The target is a DUF385 domain-containing protein.

Target sequence: MPNPANHIPALVLRSPLHRILSARYLLLEFTGRKTSRTFRAPVAYVLDHAHRIVLTTDSPWWRNFTAPAPVRLWLRGRVVAGTATAMADPNQTAAALRRLVDAIPSYARPAGLARDTHRHVSDAEIARAVAAGRVGIDIDVPESR

Starting minibinder: FDPGVEYIFSRTALDAVLELLKEEIESSSDPEVFREAYELLSRLVEEGDKKGIGRFFEAFLIGN

Here is the predicted structure of the unmutated complex.
Amino acid sequence: MPNPANHIPALVLRSPLHRILSARYLLLEFTGRKTSRTFRAPVAYVLDHAHRIVLTTDSPWWRNFTAPAPVRLWLRGRVVAGTATAMADPNQTAAALRRLVDAIPSYARPAGLARDTHRHVSDAEIARAVAAGRVGIDIDVPESR
Amino acid sequence: FDPGVEYIFSRTALDAVLELLKEEIESSSDPEVFREAYELLSRLVEEGDKKGIGRFFEAFLIGN
């Protein structure tokens, strides 16, 4: 099977693209609870210094994590295993979404979050997205060697 | 045998990466690499090429 990288000019395979994209996006792999199929989803993230990864989604797959479940992820070029749990508290989701839009300003518009003339997303916009069903996911990554 | 991996692409994730690439085109001292990536991903999305989109993210997020 051809690797997608084989169709990308050598210039775009250099470290600037990987470095820029992987700093803000990871590839999450998990097993669907109903189908037992393996899924992969690219997702924007922020990394906590306490072995924690925080992301949000408005996609139904968050339901796989209403109880803690194992995941695998490609984090900055490394494959790591972790445990993902959907945030039950909407205030936690709001905080996660705030962290995401602050760290990745380009995330706001695609997430349906209006920015003012200074590129700031209001707390009201964050609250609306959470009320509309966006869910935070917390991924705990144990100590690696 | 290949049991297959299924890619899930939210509109948020695809559009956010495209927006990031667009911002890099406008601000980078080397915009051509970001323009090429933007045009590639845009075409894959427009064509609905889910396998190609998956390979795009593997190439740029894994770093091989």
């Amino acid at each position: 099977m051809p690797n997608p990288a084989n169709h990308i000019p050598a210039l775009v395979l250099r470290s600037p693209l990987h470095r820029i994209l992987s700093a803000r996006y990871l590839l999450l792999e998990f097993t669907g609870r109903k189908t037992s199929r393996t899924f992969r989803a690219p997702v924007a993230y922020v990394l906590d210094h306490a072995h924690r990864i925080v992301l949000t989604t408005d996609s139904p797959w968050w339901r796989n994590f209403t109880a803690p479940a194992p995941v695998r992820l490609w984090l900055r070029g490394r494959v790591v295993a972790g445990t993902a749990t959907a945030m039950a508290d909407p205030n936690q989701t709001a905080a996660a979404l705030r962290r995401l839009v602050d760290a990745i300003p380009s995330y706001a518009r695609p997430a349906g979050l209006a920015r003012d003339t200074h590129r700031h997303v209001s707390d009201a916009e964050i609250a609306r997205a959470v009320a509309a069903g966006r869910v935070g996911i917390d991924i705990d990554v144990p100590e690696s060697r | 045998f290949d049991p297959g991996v299924e890619y899930i692409f939210s509109r948020t994730a695809l559009d956010a990466v495209l927006e990031l690439l667009k911002e890099e085109i406008e601000s980078s001292s080397d915009p051509e690499v970001f323009r090429e990536a933007y045009e590639l991903l845009s075409r894959l999305v427009e064509e609905g090429d889910k396998k190609g989109i998956g390979r795009f993210f593997e190439a740029f997020l894994i770093g091989n």

All structures and binding effects described here come from computation rather than measurement.

## Round 1: T12K

In the binder's first helix, T12 touches target Y107, P110 and A111, hydrogen-bonding to R134 and the P110 backbone. Does T12K improve binding, or is it a liability?

Neither; it is predicted to be neutral, so the starting design remains the incumbent. Lysine trades those contacts for a salt bridge to target D58, perhaps offset by repulsion from nearby R134.

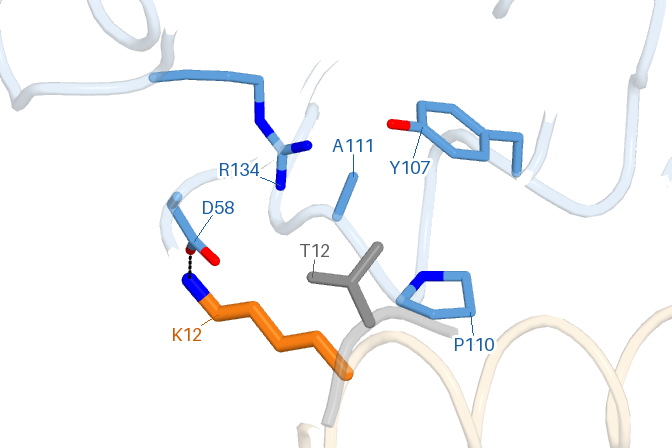
T12K, with the old side chain gray, the new one orange, and target D58, Y107, P110, A111 and R134 blue. Dashes in these pictures mark polar contacts in a single prediction; the description keeps to bonds found in a majority of the models.

## Round 2: E23T

Further along that helix, E23 rests against target S106. After E23T, does the binder hold on more or less avidly?

Apparently neither; modelled binding looks unchanged, and the incumbent stays. The shorter threonine only grazes S106, at no evident cost in this design.

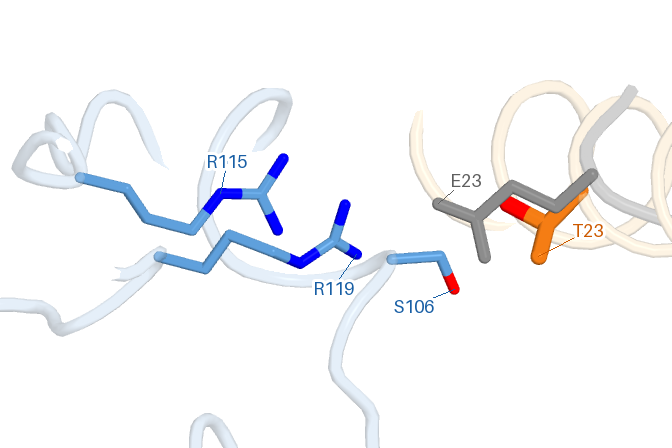
E23T with target S106, R115 and R119.

## Round 3: A59K

Binder A59, in the third helix, just brushes target I8. Is the A59K variant a stronger or weaker binder than the incumbent?

Stronger, by prediction, and A59K is carried forward. The lysine makes no lasting target contact, so the contacts do not explain the gain.

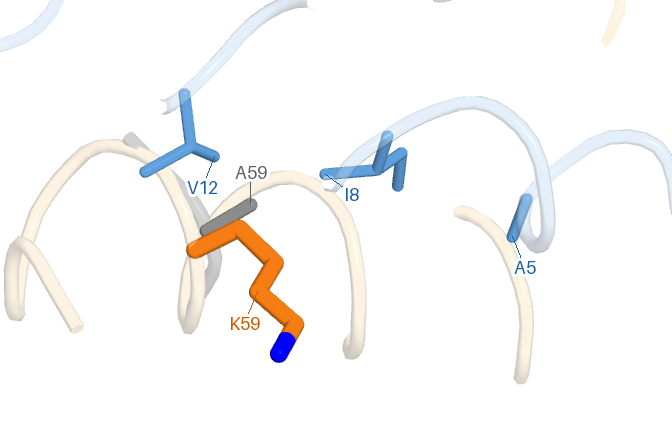
A59K with target A5, I8 and V12.

## Round 4: L44F

Binder L44, in the second helix, has no consistent contact with the target. What does L44F do to affinity?

It leaves predicted affinity alone and is not kept. The larger phenylalanine reaches target I8, and binder F56 meets target L21, but extra contact need not mean a better design.

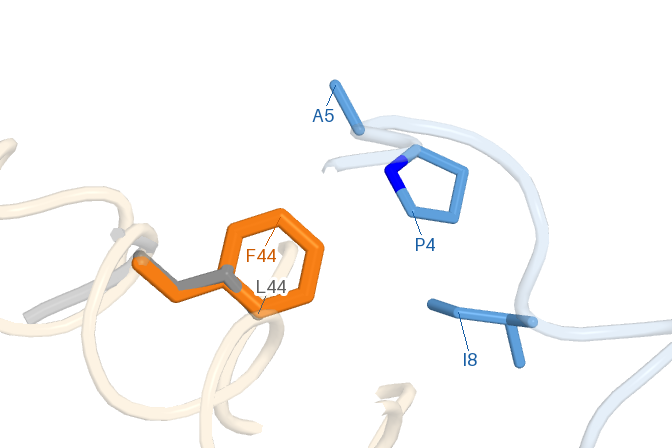
L44F with target P4, A5 and I8.

## Round 5: E36A and L61A

The binder's second-helix E36 has no steady partner, while third-helix L61 nestles among target L21, Y25, L26 and L27. Is binding lost when both become alanine?

Yes, predicted binding declines, and the incumbent stands. Binder A36 remains unengaged, while A61 keeps only target L21 and adds a backbone hydrogen bond to S22. Lost hydrophobic packing is the likely cause, though neither mutation is tested alone.

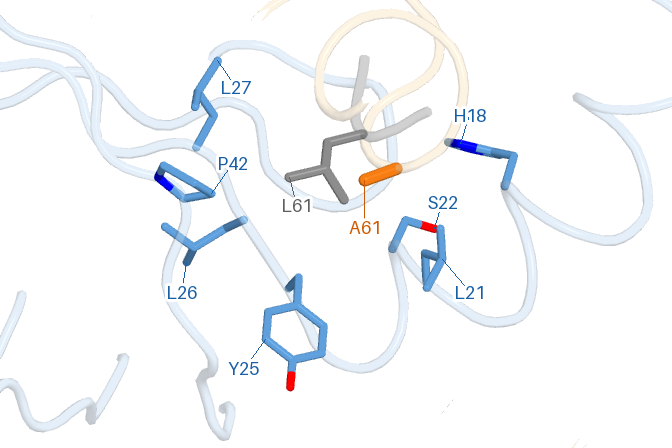
L61A with target L21, S22, Y25, L26 and L27.

## Round 6: E6L

In the binder's opening loop, E6 forms a salt bridge with target R37, touches F39 and makes backbone hydrogen bonds with T38 and R40. Does E6L help binding or hurt it?

Neither, in the model, so it is set aside. Leucine keeps the backbone bonds and lies against target R37 and F39, suggesting that the salt bridge is dispensable.

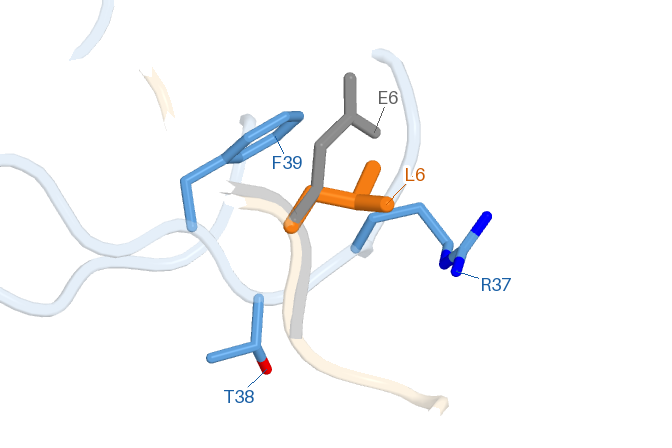
E6L with target R37, T38 and F39.

## Round 7: E6P and E36Y

Binder E6 still lies along target R37 to R40, and binder E36 still lacks a partner. After E6P and E36Y, is binding more or less avid?

More avid, the prediction suggests, and both join the incumbent. Proline keeps target F39 and the R40 backbone bond, while binder Y36 makes no stable contact. Binder F1 now meets target R40 and W74, and binder D2 hydrogen-bonds to R40, although binder E58 loses its salt bridge there. Proline may stiffen the loop in a useful shape, but the credit cannot be divided between the mutations.

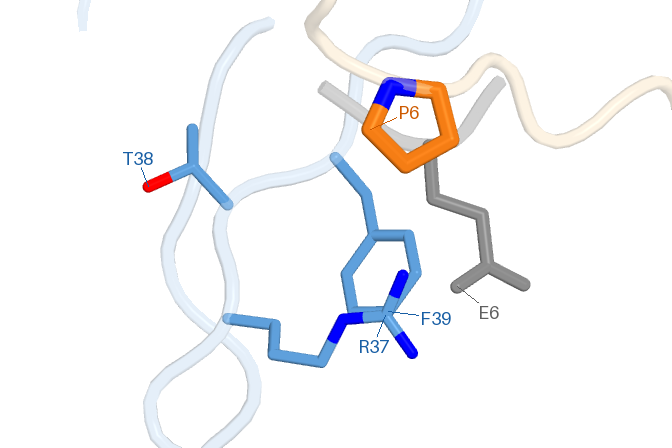
E6P with target R37, T38 and F39.

## Round 8: A13T

Binder A13, in the first helix, scarcely reaches target Y25 and P42. Is the A13T variant stronger or weaker than the incumbent?

It is computed to be stronger and becomes the incumbent. Threonine sits against both residues, probably filling space that alanine leaves empty.

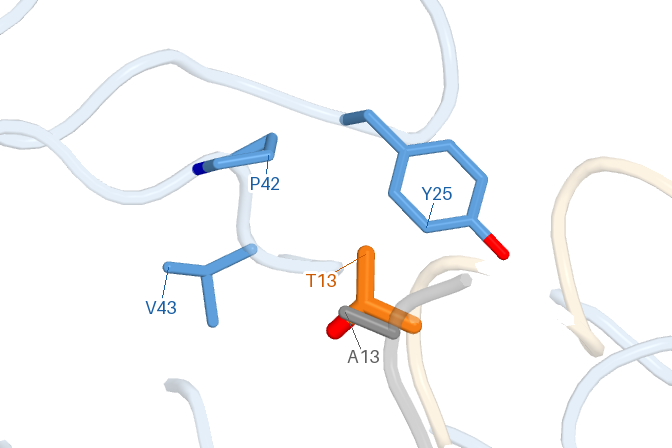
A13T with target Y25, P42 and V43.

## Round 9: V33E and I62A

The binder's second-helix V33 touches target L13, P16 and L17, and its third-helix I62 touches target L27 and W74. What do V33E and I62A do to affinity?

Predicted affinity holds level, and neither is kept. Glutamate retains target L17 and hydrogen-bonds to its backbone and to S15, while alanine retains only W74. New polar contacts may balance the lost packing.

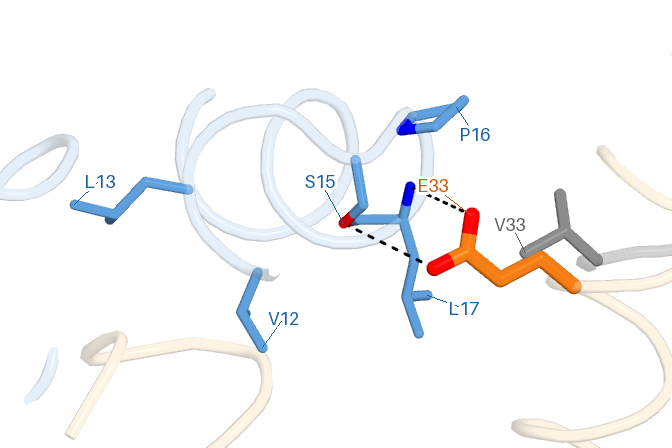
V33E with target L13, S15, P16 and L17.

## Round 10: A16S

Binder A16, in the first helix, lies against target Y107 and P110. Is binding lost with A16S?

No, it is preserved in the model, and the incumbent stays. Serine keeps both contacts and adds hydrogen bonding to target Y25, which may only repay the cost of taking its hydroxyl out of water.

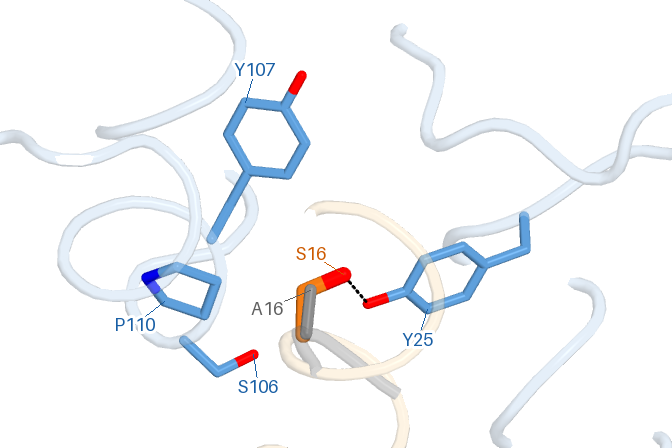
A16S with target Y25, Y107 and P110.

## Round 11: L21F

The binder's first-helix L21 only skims target L17. Does L21F improve binding, or is it a liability?

Neither; the computed effect is neutral, and leucine stays. The ring reaches target L17 and L21, but binder T12 loses target P110, possibly cancelling any benefit.

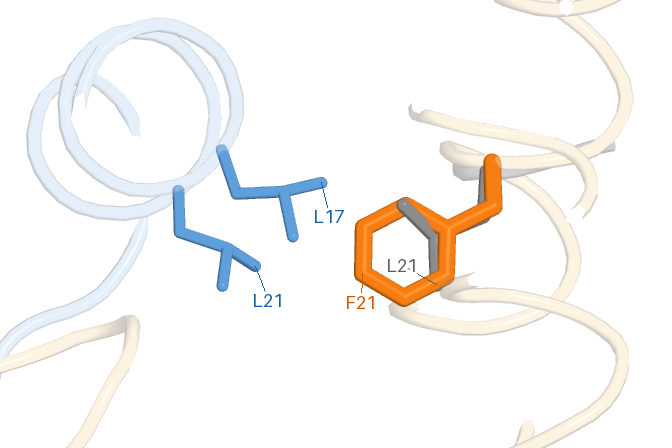
Binder L21F with target L17 and L21.

## Round 12: E19Y

Binder E19, in the first helix, touches target S106 and forms a salt bridge with R109. After E19Y, does the design bind more or less avidly?

Far less avidly, by prediction, and the mutation is dropped. The binder can no longer be placed reliably, so its new contacts are unknown. Losing the charge pair or adding a bulky ring could be responsible.

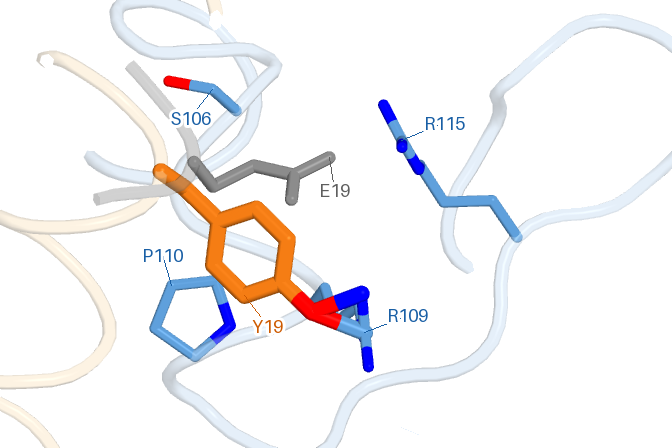
E19Y with target S106, R109 and P110.

## Round 13: D2N

In the binder's opening loop, D2 hydrogen-bonds through its backbone to target R40. Is the D2N variant a stronger or weaker binder?

Neither; it is predicted to be on par with the incumbent, which stays. Asparagine makes the same bond, so the side chain's charge seems unimportant.

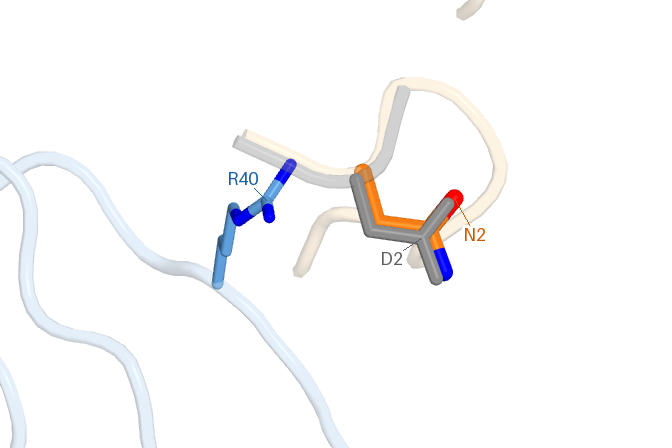
D2N with target R40.

## Round 14: A16I and F60S

Binder A16 meets target Y107 and P110, while binder F60, in the third helix, leans on target R14 and L17. What do A16I and F60S do to affinity?

They sharply reduce predicted affinity and are discarded. No dependable bound arrangement emerges. Isoleucine may crowd a site that suits alanine or serine, and F60S removes a large hydrophobic group, but this round cannot separate the effects.

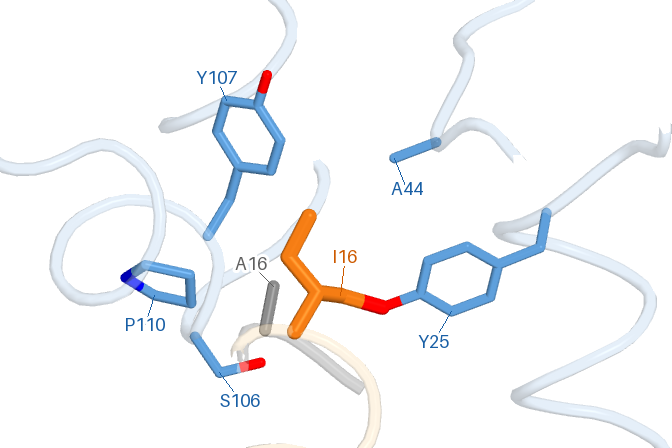
A16I with target Y25, Y107 and P110.

## Round 15: E23Q

Binder E23 still rests against target S106. Is binding lost with E23Q?

Yes, predicted binding declines steeply, and glutamate stays. The modelled complex is too uncertain to show contacts. Glutamine is similar in size but uncharged, hinting that attraction to the target's arginines matters in this incumbent.

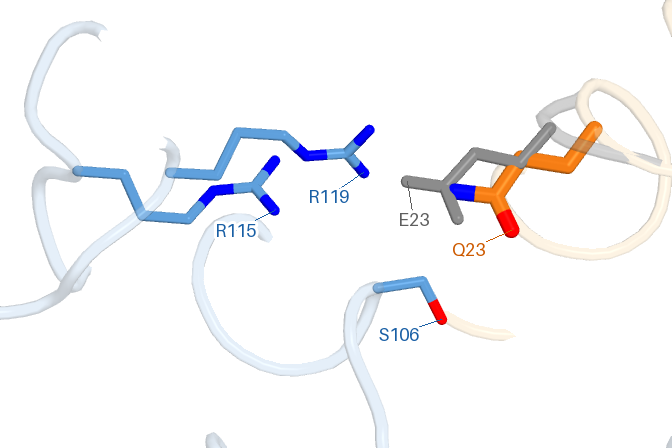
E23Q with target S106, R115 and R119.

## Round 16: F60A

Binder F60, lying against target R14 and L17, now changes alone. Does F60A improve binding, or is it a liability?

It is a large predicted liability and is rejected. Alanine only brushes target H18 and L21, and binder D2, T13 and A16 each lose a contact. The ring probably helps seat the whole binder, which also fits round 14.

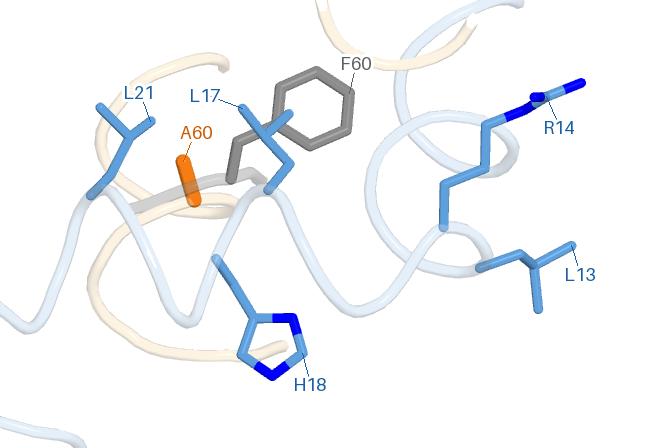
F60A with target R14, L17, H18 and L21.

## Round 17: G4S and V5I

In the binder's opening loop, G4 has no regular partner, while V5 touches target T38, F39 and R40. After G4S and V5I, is binding more or less avid?

Apparently neither; computed binding looks unchanged, and the incumbent remains. Serine stays unengaged and isoleucine touches the same residues as valine, so the added bulk seems to offer little.

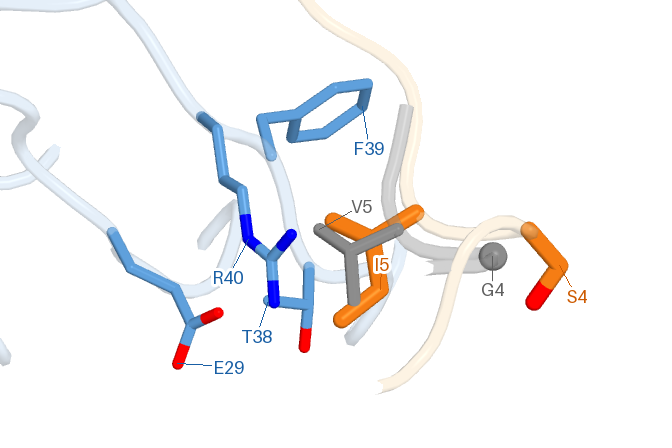
G4S and V5I with target T38, F39 and R40.

## Round 18: E23T

Binder E23, beside target S106, receives the mutation from round 2 again. Is this E23T variant stronger or weaker than the present incumbent?

Far weaker, the model predicts, so it is not kept. Threonine makes no sustained contact, binder A16 loses target Y107, and binder L61 loses target S22. Since E23T is neutral in the starting design, the intervening mutations seem to have made glutamate important, though the contacts do not show how.

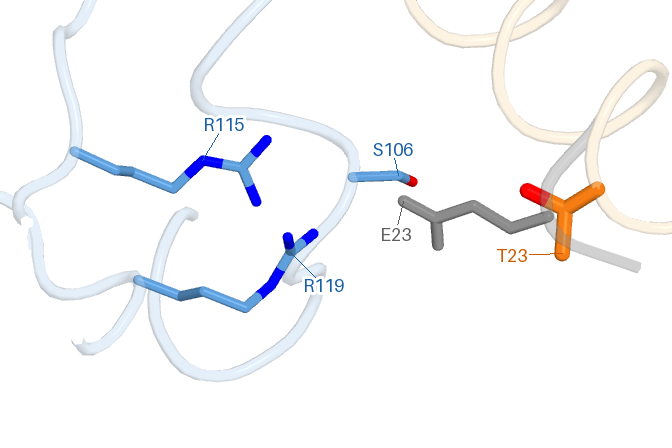
E23T with target S106, R115 and R119.

## What does this target want?

The best design is the incumbent from round 8, carrying E6P, A13T, E36Y and A59K. It is predicted to bind far better than the start, with a confidently modelled interface.

Final sequence: FDPGVPYIFSRTTLDAVLELLKEEIESSSDPEVFRYAYELLSRLVEEGDKKGIGRFFEKFLIGN

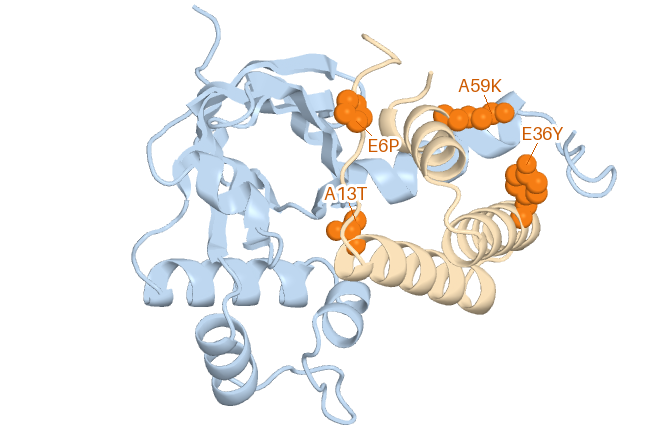
The final complex, with the target pale blue, the binder pale orange and the mutated side chains as orange spheres.

The predictions favor large hydrophobic side chains on the binder's third helix: F60 against target R14 and L17, and probably L61 against target L21 and Y25 to L27. On the binder's first helix, they favor threonine at 13 against target Y25 and P42, a small residue at 16, and glutamates at 19 and 23 near target S106, with E19 paired to target R109.

The binder's opening loop holds target R40 through backbone hydrogen bonds and tolerates several side-chain changes. Binder P6 and Y36 are favored as a pair, and K59 helps for reasons the contacts leave open.

Extra aromatic bulk at binder positions 21 and 44 brings no predicted gain. The changes to avoid are shrinking F60, replacing E19 or E23 in the final design, and, less certainly, trimming L61 or placing a bulky residue at 16.